Scientist: How does a small protein grip a surface where aromatic rings sit among acidic, basic and neutral polar groups? Covering the rings also means taking water away from their neighbors. That is the problem facing a 77-residue minibinder against [ribosomal protein bS18]-alanine N-acetyltransferase from an Acidobacteriota bacterium.

The target sequence: MNGPGDSIVVERVSQPDPDDLAAIVALEADSFTNPWTPEALTTMLRSDITHLYVVRKQEHEIVGFCACWLIETELHINTLAVSSRYRRQGIATRLVRFVLEATGADKATLEVRRSNLAAIDLYEKLGFQATAVRERYYRNPDDDGLILWLNP

The starting binder: NKDDTPEEREAKLKKLLKESKKEGKKIAREAKKKGKTQKEFEKELAKFLKKLEAETYLKWRQLVDVKIEALEEWFNQ

The two are predicted to dock like this:
């Protein structure tokens, strides 16, 4: 672990305070061309099956997050983003590993743009496999979606 | 279906999504009227969503949208 001023911590958040929520909304908007709206994220976080994990730098700044649904032992990652300012530091890998361990899920799934080769490489190194292609799933620009599964 | 054009397939999915959202909201209203807890409502909604996933070609993002709109209906009563 780095010193106190350099530490990065992944943690579950049950109810983000308004500042944390704003940071999450901003990360979602900055990371995707078709982001979940603030209203959708807020509503999602009120569901009993929603797990929210955040990555904090220096015990304060949110630099990444994952919003997911845990249905029995099956994890559905609805969105995951890491700040562009903090990429290339293994944060996304650390976040996904933490979420899988913390939830105890025995399967996991997500959808990703077929053109997002970096994300696909990350998830494949974590053991996810592409199981289906969703033609023209994404817009702005148009792109296929890949369905990725861990332990299908 | 292989006979559908891309436009016809998109229209069928749009109609199905609209109908699925309506049914999810109905589940929310009926559960609230019967005095069910949020946990009980979400369990019923999950059964409906599993049926949609098994019987239709709705995308996961669309199933999430159905759930979100049903939750909005539940919280806004």
């Amino acid at each position: 672990m780095n010193g106190p001023g350099d530490s990065i911590v992944v943690e579950r958040v049950s109810q983000p305070d308004p500042d944390d929520l704003a940071a999450i909304v901003a990360l979602e908007a900055d990371s995707f061309t078709n982001p979940w709206t603030p209203e959708a994220l807020t509503t999602m976080l009120r569901s009993d099956i929603t797990h929210l994990y955040v990555v904090r730098k220096q015990e304060h700044e949110i630099v990444g997050f994952c919003a997911c649904w845990l249905i029995e032992t099956e994890l559905h990652i609805n969105t995951l983003a890491v700040s562009s300012r903090y990429r290339r530091q293994g944060i996304a890998t650390r976040l996904v590993r933490f979420v899988l361990e913390a939830t105890g899920a025995d399967k996991a799934t997500l959808e990703v743009r077929r053109s997002n080769l970096a994300a696909i490489d990350l998830y494949e190194k974590l053991g996810f496999q592409a199981t289906a292609v969703r033609e023209r799933y994404y817009r702005n620009p148009d792109d296929d979606g890949l369905i990725l599964w861990l332990n299908p | 279906n292989k006979d559908d054009t891309p436009e016809e397939r998109e229209a069928k999915l749009k109609k199905l999504l609209k109908e699925s959202k309506k049914e999810g909201k109905k589940i929310a209203r009926e559960a609230k009227k019967k005095g069910k807890t949020q946990k009980e409502f979400e369990k019923e909604l999950a059964k409906f969503l599993k049926k949609l996933e098994a019987e239709t070609y709705l995308k996961w993002r669309q199933l999430v949208d159905v759930k979100i709109e049903a939750l909005e209906e539940w919280f806004n009563q």

Colleague: Every structure here is a prediction, and every shift in binding is computed rather than measured.

Scientist: Take E42K. The binder's Glu42 hydrogen-bonds to the target's Ser47 and the backbone of Asp48, close to that aspartate's negative charge. What does lysine do?

Colleague: Predicted affinity falls sharply. The design cannot be placed reliably on the target, so its contacts are unknown. Glutamate's hydrogen bonds may be worth more than the nearby repulsion costs.

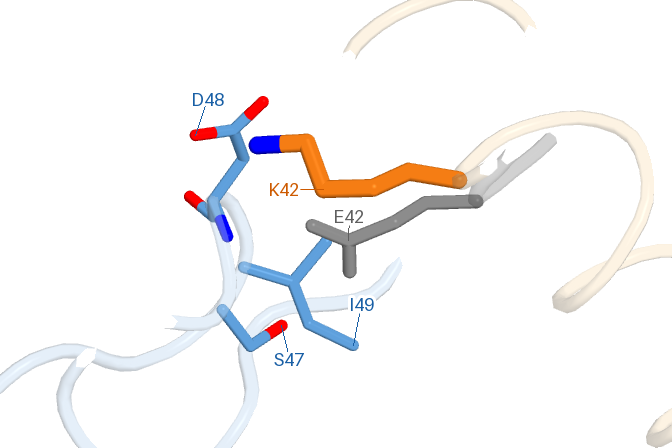
E42K is overlaid on the earlier pose, with the old side chain gray, the new one orange, and target Ser47, Asp48 and Ile49 blue. Dashes in these pictures mark polar contacts in a single prediction; the text counts only contacts that most of the models share.

Scientist: What about Q38R+F75A? The binder's Gln38, in helix 2, hydrogen-bonds to the backbone of target Arg46, while Phe75, in helix 3, rests against that arginine.

Colleague: The pair is computed to be strongly unfavorable, again without a trustworthy pose. Arg38 might repel Arg46, and alanine lacks the ring's surface, but neither change can be blamed separately.

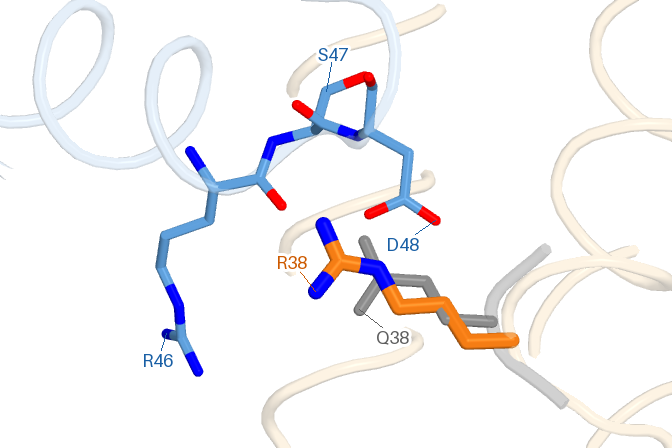
Q38R is overlaid on the earlier pose beside target Arg46, Ser47 and Asp48.

Scientist: W60R replaces a helix 3 tryptophan that lies against the target's Trp69, His76 and Glu111 and hydrogen-bonds to Asn78. How does it fare?

Colleague: It is predicted to boost binding greatly and becomes the running best. Arg60 forms a salt bridge with Glu111, hydrogen-bonds to His76 and touches Asn78. A long, positive hydrogen-bond donor probably suits this polar, acidic patch better than a bulky ring.

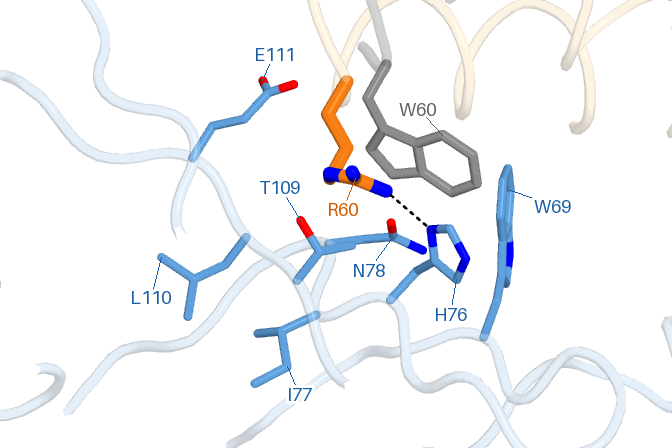
W60R is shown with target Trp69, His76, Asn78 and Glu111.

Scientist: From there, R60S+D65N swaps that bridging arginine and the binder's Asp65, which only grazes target Trp36. What happens?

Colleague: Predicted affinity falls, so neither is kept. Ser60 hydrogen-bonds to Glu111, and Asn65 settles against Trp36. Losing the salt bridge is a plausible cause, though the two changes are not separated.

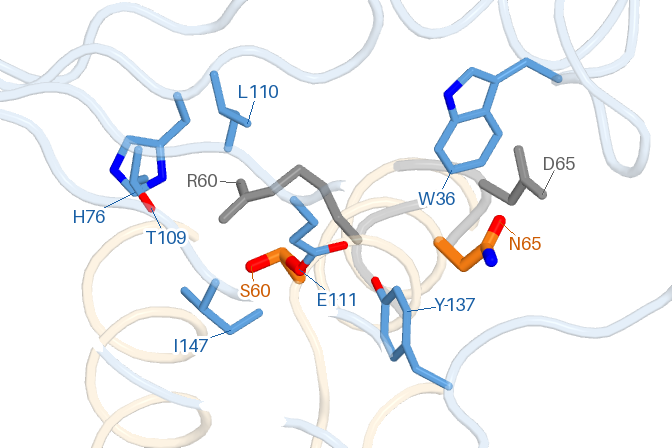
R60S+D65N is shown with target Trp36, His76, Glu111 and Tyr137.

Scientist: Farther along helix 3 is K67H+I68T. Lys67 contacts the target's Ile49 and Trp69, and Ile68 contacts its Trp36, Ala40, Thr43 and Met44.

Colleague: This design is computed to be favorable and becomes the running best. His67 keeps both neighbors and adds hydrogen bonds to target Ser47 and Trp69, while Thr68 gives up Trp36. Histidine may help by offering polar atoms on a compact ring.

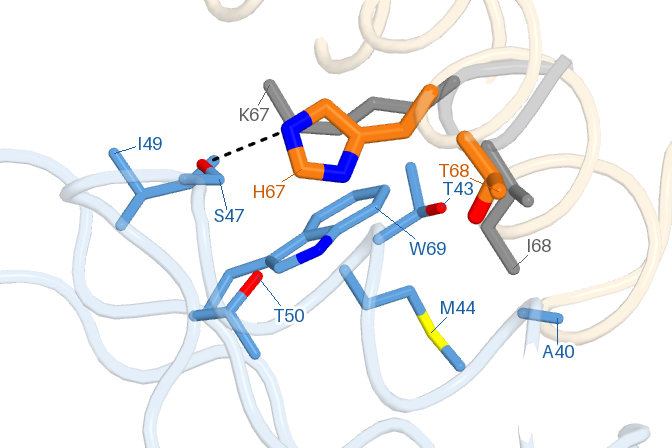
K67H+I68T is shown with target Thr43, Met44, Ser47, Ile49 and Trp69.

Scientist: And T68I, restoring isoleucine where threonine touches target Ala40, Thr43 and Met44?

Colleague: Predicted affinity holds about level, and Thr68 stays. Isoleucine also reaches Thr43 and Met44. Since either side chain serves, the preceding gain probably comes from His67.

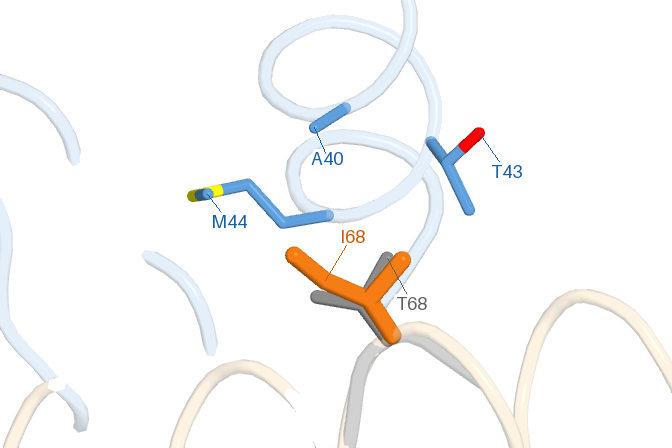
T68I is shown with target Ala40, Thr43 and Met44.

Scientist: Y57D lies in the binder's loop before helix 3, where Tyr57 leans on target Arg134. What is the effect?

Colleague: It is computed to be roughly neutral, and tyrosine remains. Asp57 only brushes the target's Arg134 and Tyr137, suggesting that the ring's contact contributes little.

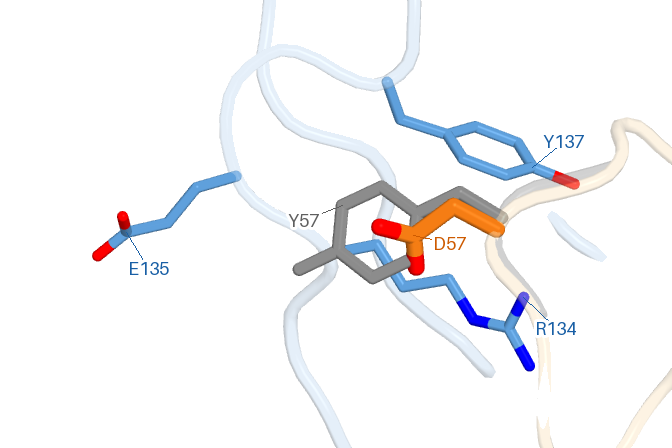
Y57D is shown with target Arg134, Glu135 and Tyr137.

Scientist: R60W puts tryptophan back. In the running best, Arg60 touches target Asn78 and pairs with Glu111. How do they compare now?

Colleague: The reversal is predicted to diminish binding greatly, so Arg60 stays. Trp60 regains its contact with target Trp69 and hydrogen-bonds to Asn78, but the salt bridge disappears. Tryptophan and serine both offer hydrogen bonds here, which points to charge as arginine's likely advantage.

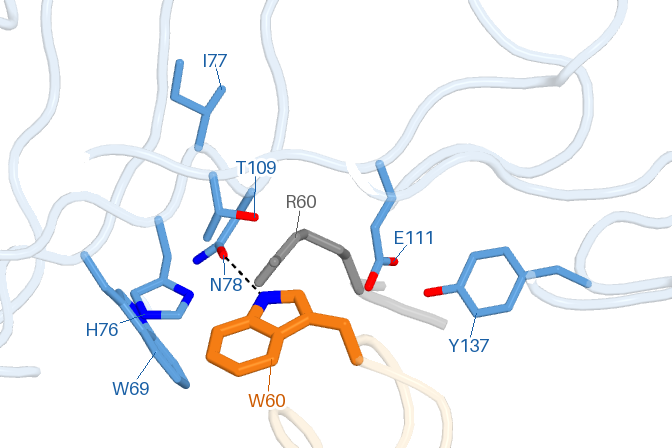
R60W is shown with target Trp69, His76, Asn78 and Glu111.

Scientist: In K2S+Q38N, the binder's Lys2 scarcely reaches target Arg136, and Gln38 has its hydrogen bond to the Arg46 backbone. What follows?

Colleague: There is little movement in predicted affinity, and neither change is adopted. Ser2 remains peripheral, and Asn38 has no lasting contact. That hydrogen bond looks dispensable here, so its loss alone is unlikely to explain Q38R+F75A.

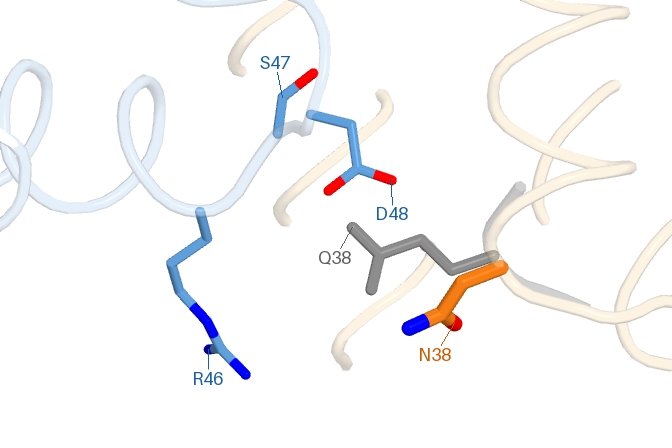
Q38N is shown with target Arg46, Ser47 and Asp48.

Scientist: E53K reverses a charge in helix 2. Glu53 hydrogen-bonds to target His76, makes a backbone hydrogen bond with Arg134, and sits near Glu111.

Colleague: Predicted affinity rises, making this the running best. Lys53 keeps the backbone bond, lies along target His76 and Thr109, and forms a salt bridge with Glu111. Relieving repulsion between the two glutamates probably helps, and the new attraction may too. The same swap at binder position 42 goes the other way, so a nearby like charge is not a sufficient guide.

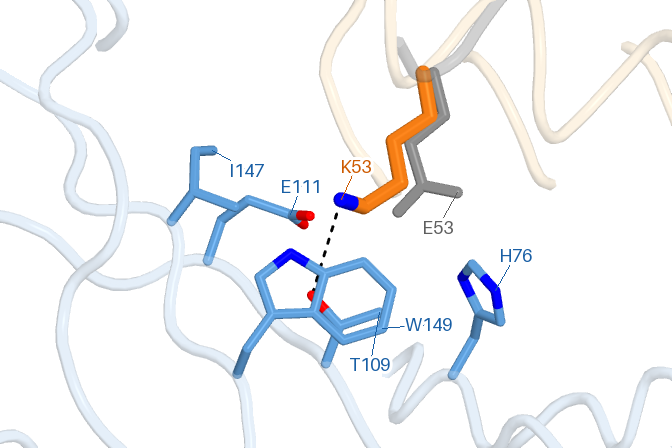
E53K is shown with target His76, Thr109 and Glu111.

Scientist: What of K43N+E55Y, also in helix 2? Lys43 has no steady partner on the target, and Glu55 just skims its Arg134.

Colleague: Predicted binding is essentially unchanged, and the running best stands. Asn43 and Tyr55 are no more engaged than their predecessors, which probably explains the indifference.

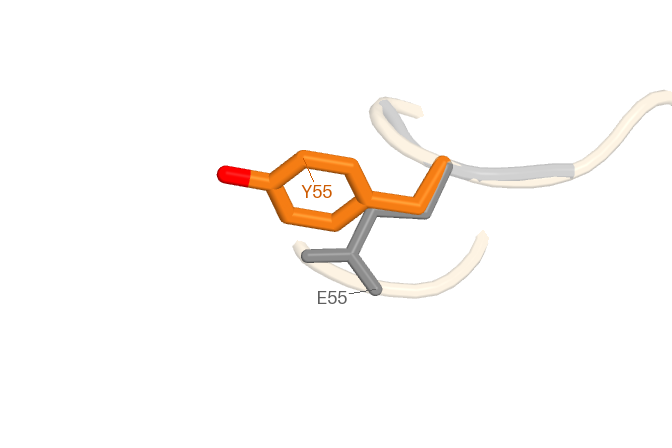
E55Y is shown with no target residue near enough to draw.

Scientist: L58V alters a binder loop residue whose backbone hydrogen-bonds to target Tyr137. How does valine compare?

Colleague: It is computed to be about equal and is not carried forward. The bond survives, as is reasonable for a contact that does not use the side chain.

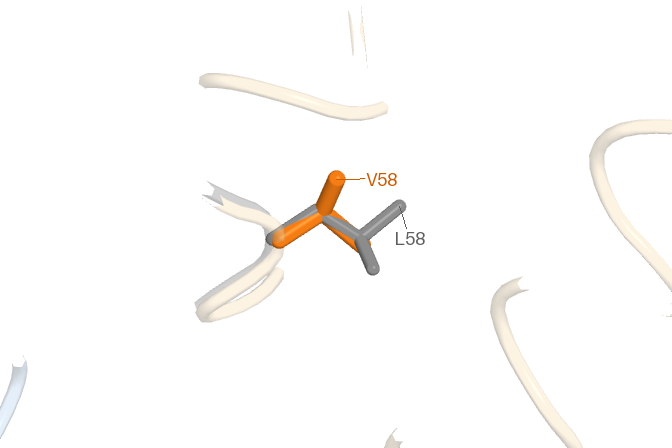
L58V is shown with no target residue close enough to include.

Scientist: Consider L71R. The binder's Leu71, in helix 3, nestles against target Thr43 and Ser47.

Colleague: That is computed to be highly unfavorable, and leucine stays. Arg71 retains Ser47 but loses Thr43. The binder's Glu42 also loses Ser47, and its Gln38 loses Arg46, although a salt bridge appears elsewhere. A long, charged side chain seems to unsettle this whole patch.

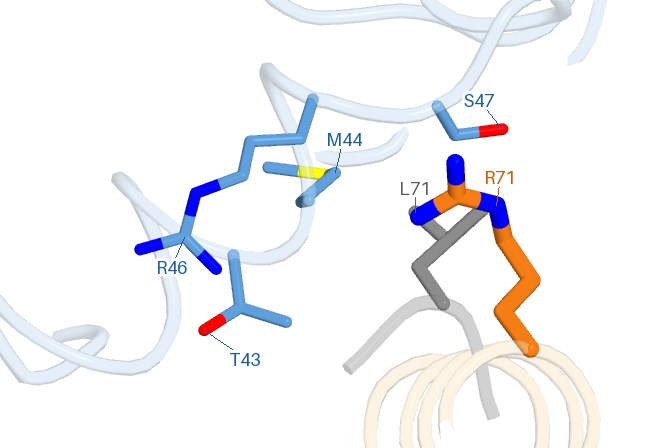
L71R is shown with target Thr43, Met44, Arg46 and Ser47.

Scientist: K53F+Y57N replaces the lysine paired with target Glu111 and the tyrosine now resting on target Arg134 and Tyr137. What results?

Colleague: Predicted affinity stays about the same, so the running best is retained. Phe53 touches the target's His76, Thr109, Ile147 and Trp149, while Asn57 makes only glancing contact. Added nonpolar contact may compensate for the lost salt bridge, though the second change clouds the comparison. Both lysine and phenylalanine avoid placing an acid beside Glu111.

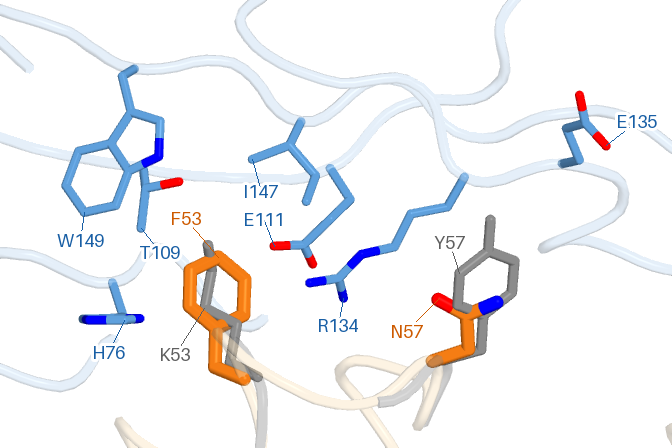
K53F+Y57N is shown with target His76, Thr109, Glu111, Arg134, Ile147 and Trp149.

Scientist: How about L71M, at the binder leucine that touches target Thr43 and Ser47?

Colleague: It leaves predicted binding much as it is, and Leu71 remains. Met71 keeps only Ser47, just as arginine does. Losing Thr43 therefore seems insufficient to explain arginine's penalty, and its charge or bulk is the likelier cause.

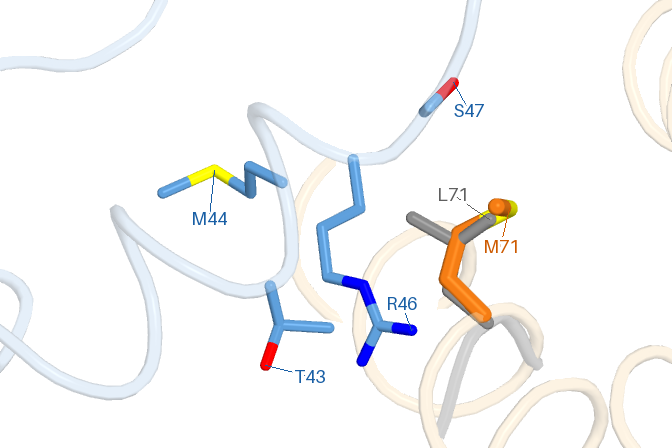
L71M is shown with target Thr43, Met44, Arg46 and Ser47.

Scientist: In K59M+E72K, the binder's loop residue Lys59 lies against target Tyr137 and Tyr138, and its Glu72, in helix 3, hardly meets Thr43. What is the outcome?

Colleague: The pair is predicted to diminish binding and is dropped. Met59 keeps both tyrosines, and Lys72 stays marginal, so the local contacts do not explain it. Elsewhere, binder Ala54 and Thr68 lose contacts with target Arg134 and Met44, respectively, but neither change can be singled out.

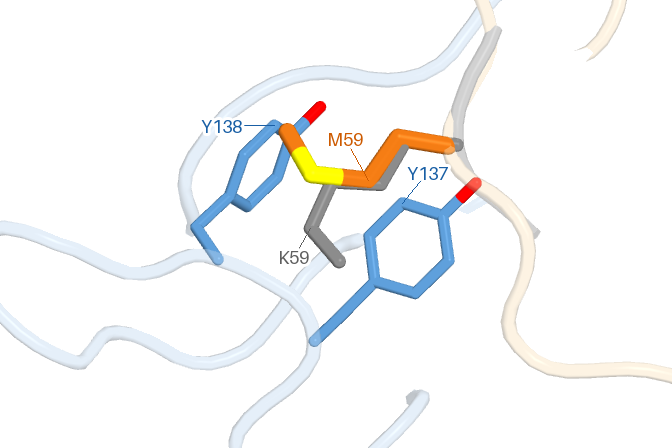
K59M is shown with target Tyr137 and Tyr138.

Scientist: Which design comes out best overall?

Colleague: The one carrying E53K+W60R+K67H+I68T. Its predicted affinity is far above the starting binder's, and its interface is modelled with confidence.

Its sequence: NKDDTPEEREAKLKKLLKESKKEGKKIAREAKKKGKTQKEFEKELAKFLKKLKAETYLKRRQLVDVHTEALEEWFNQ

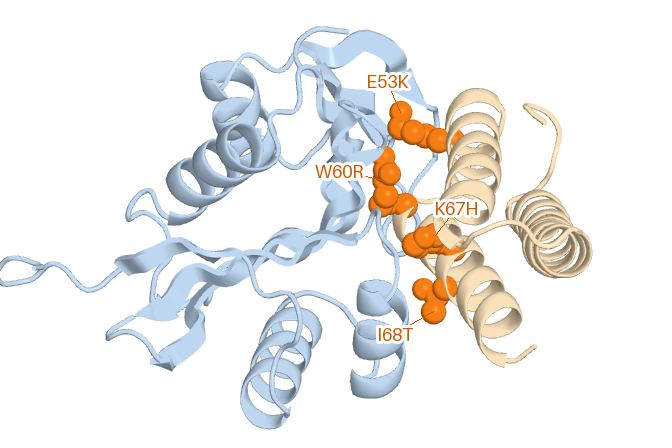
The final complex is shown with the target pale blue, the binder pale orange, and side chains that differ from the start as orange spheres.

Scientist: So what does this target want from a binder?

Colleague: Above all, the predictions favor arginine at binder position 60, reaching the target's Glu111, His76 and Asn78. Nearby, position 53 favors lysine over glutamate, with phenylalanine apparently an alternative. Position 67 favors histidine, hydrogen-bonding to target Ser47 and Trp69. Position 68 accepts threonine or isoleucine, and 71 accepts leucine or methionine. The binder's loop meets target Arg134 and Tyr137 partly through backbone bonds, and positions 57 and 58 tolerate the substitutions tried.

The predictions argue against tryptophan at 60, arginine at 71 and lysine in place of Glu42. They also disfavor Q38R+F75A, R60S+D65N and K59M+E72K, though those warnings apply to each pair as a whole.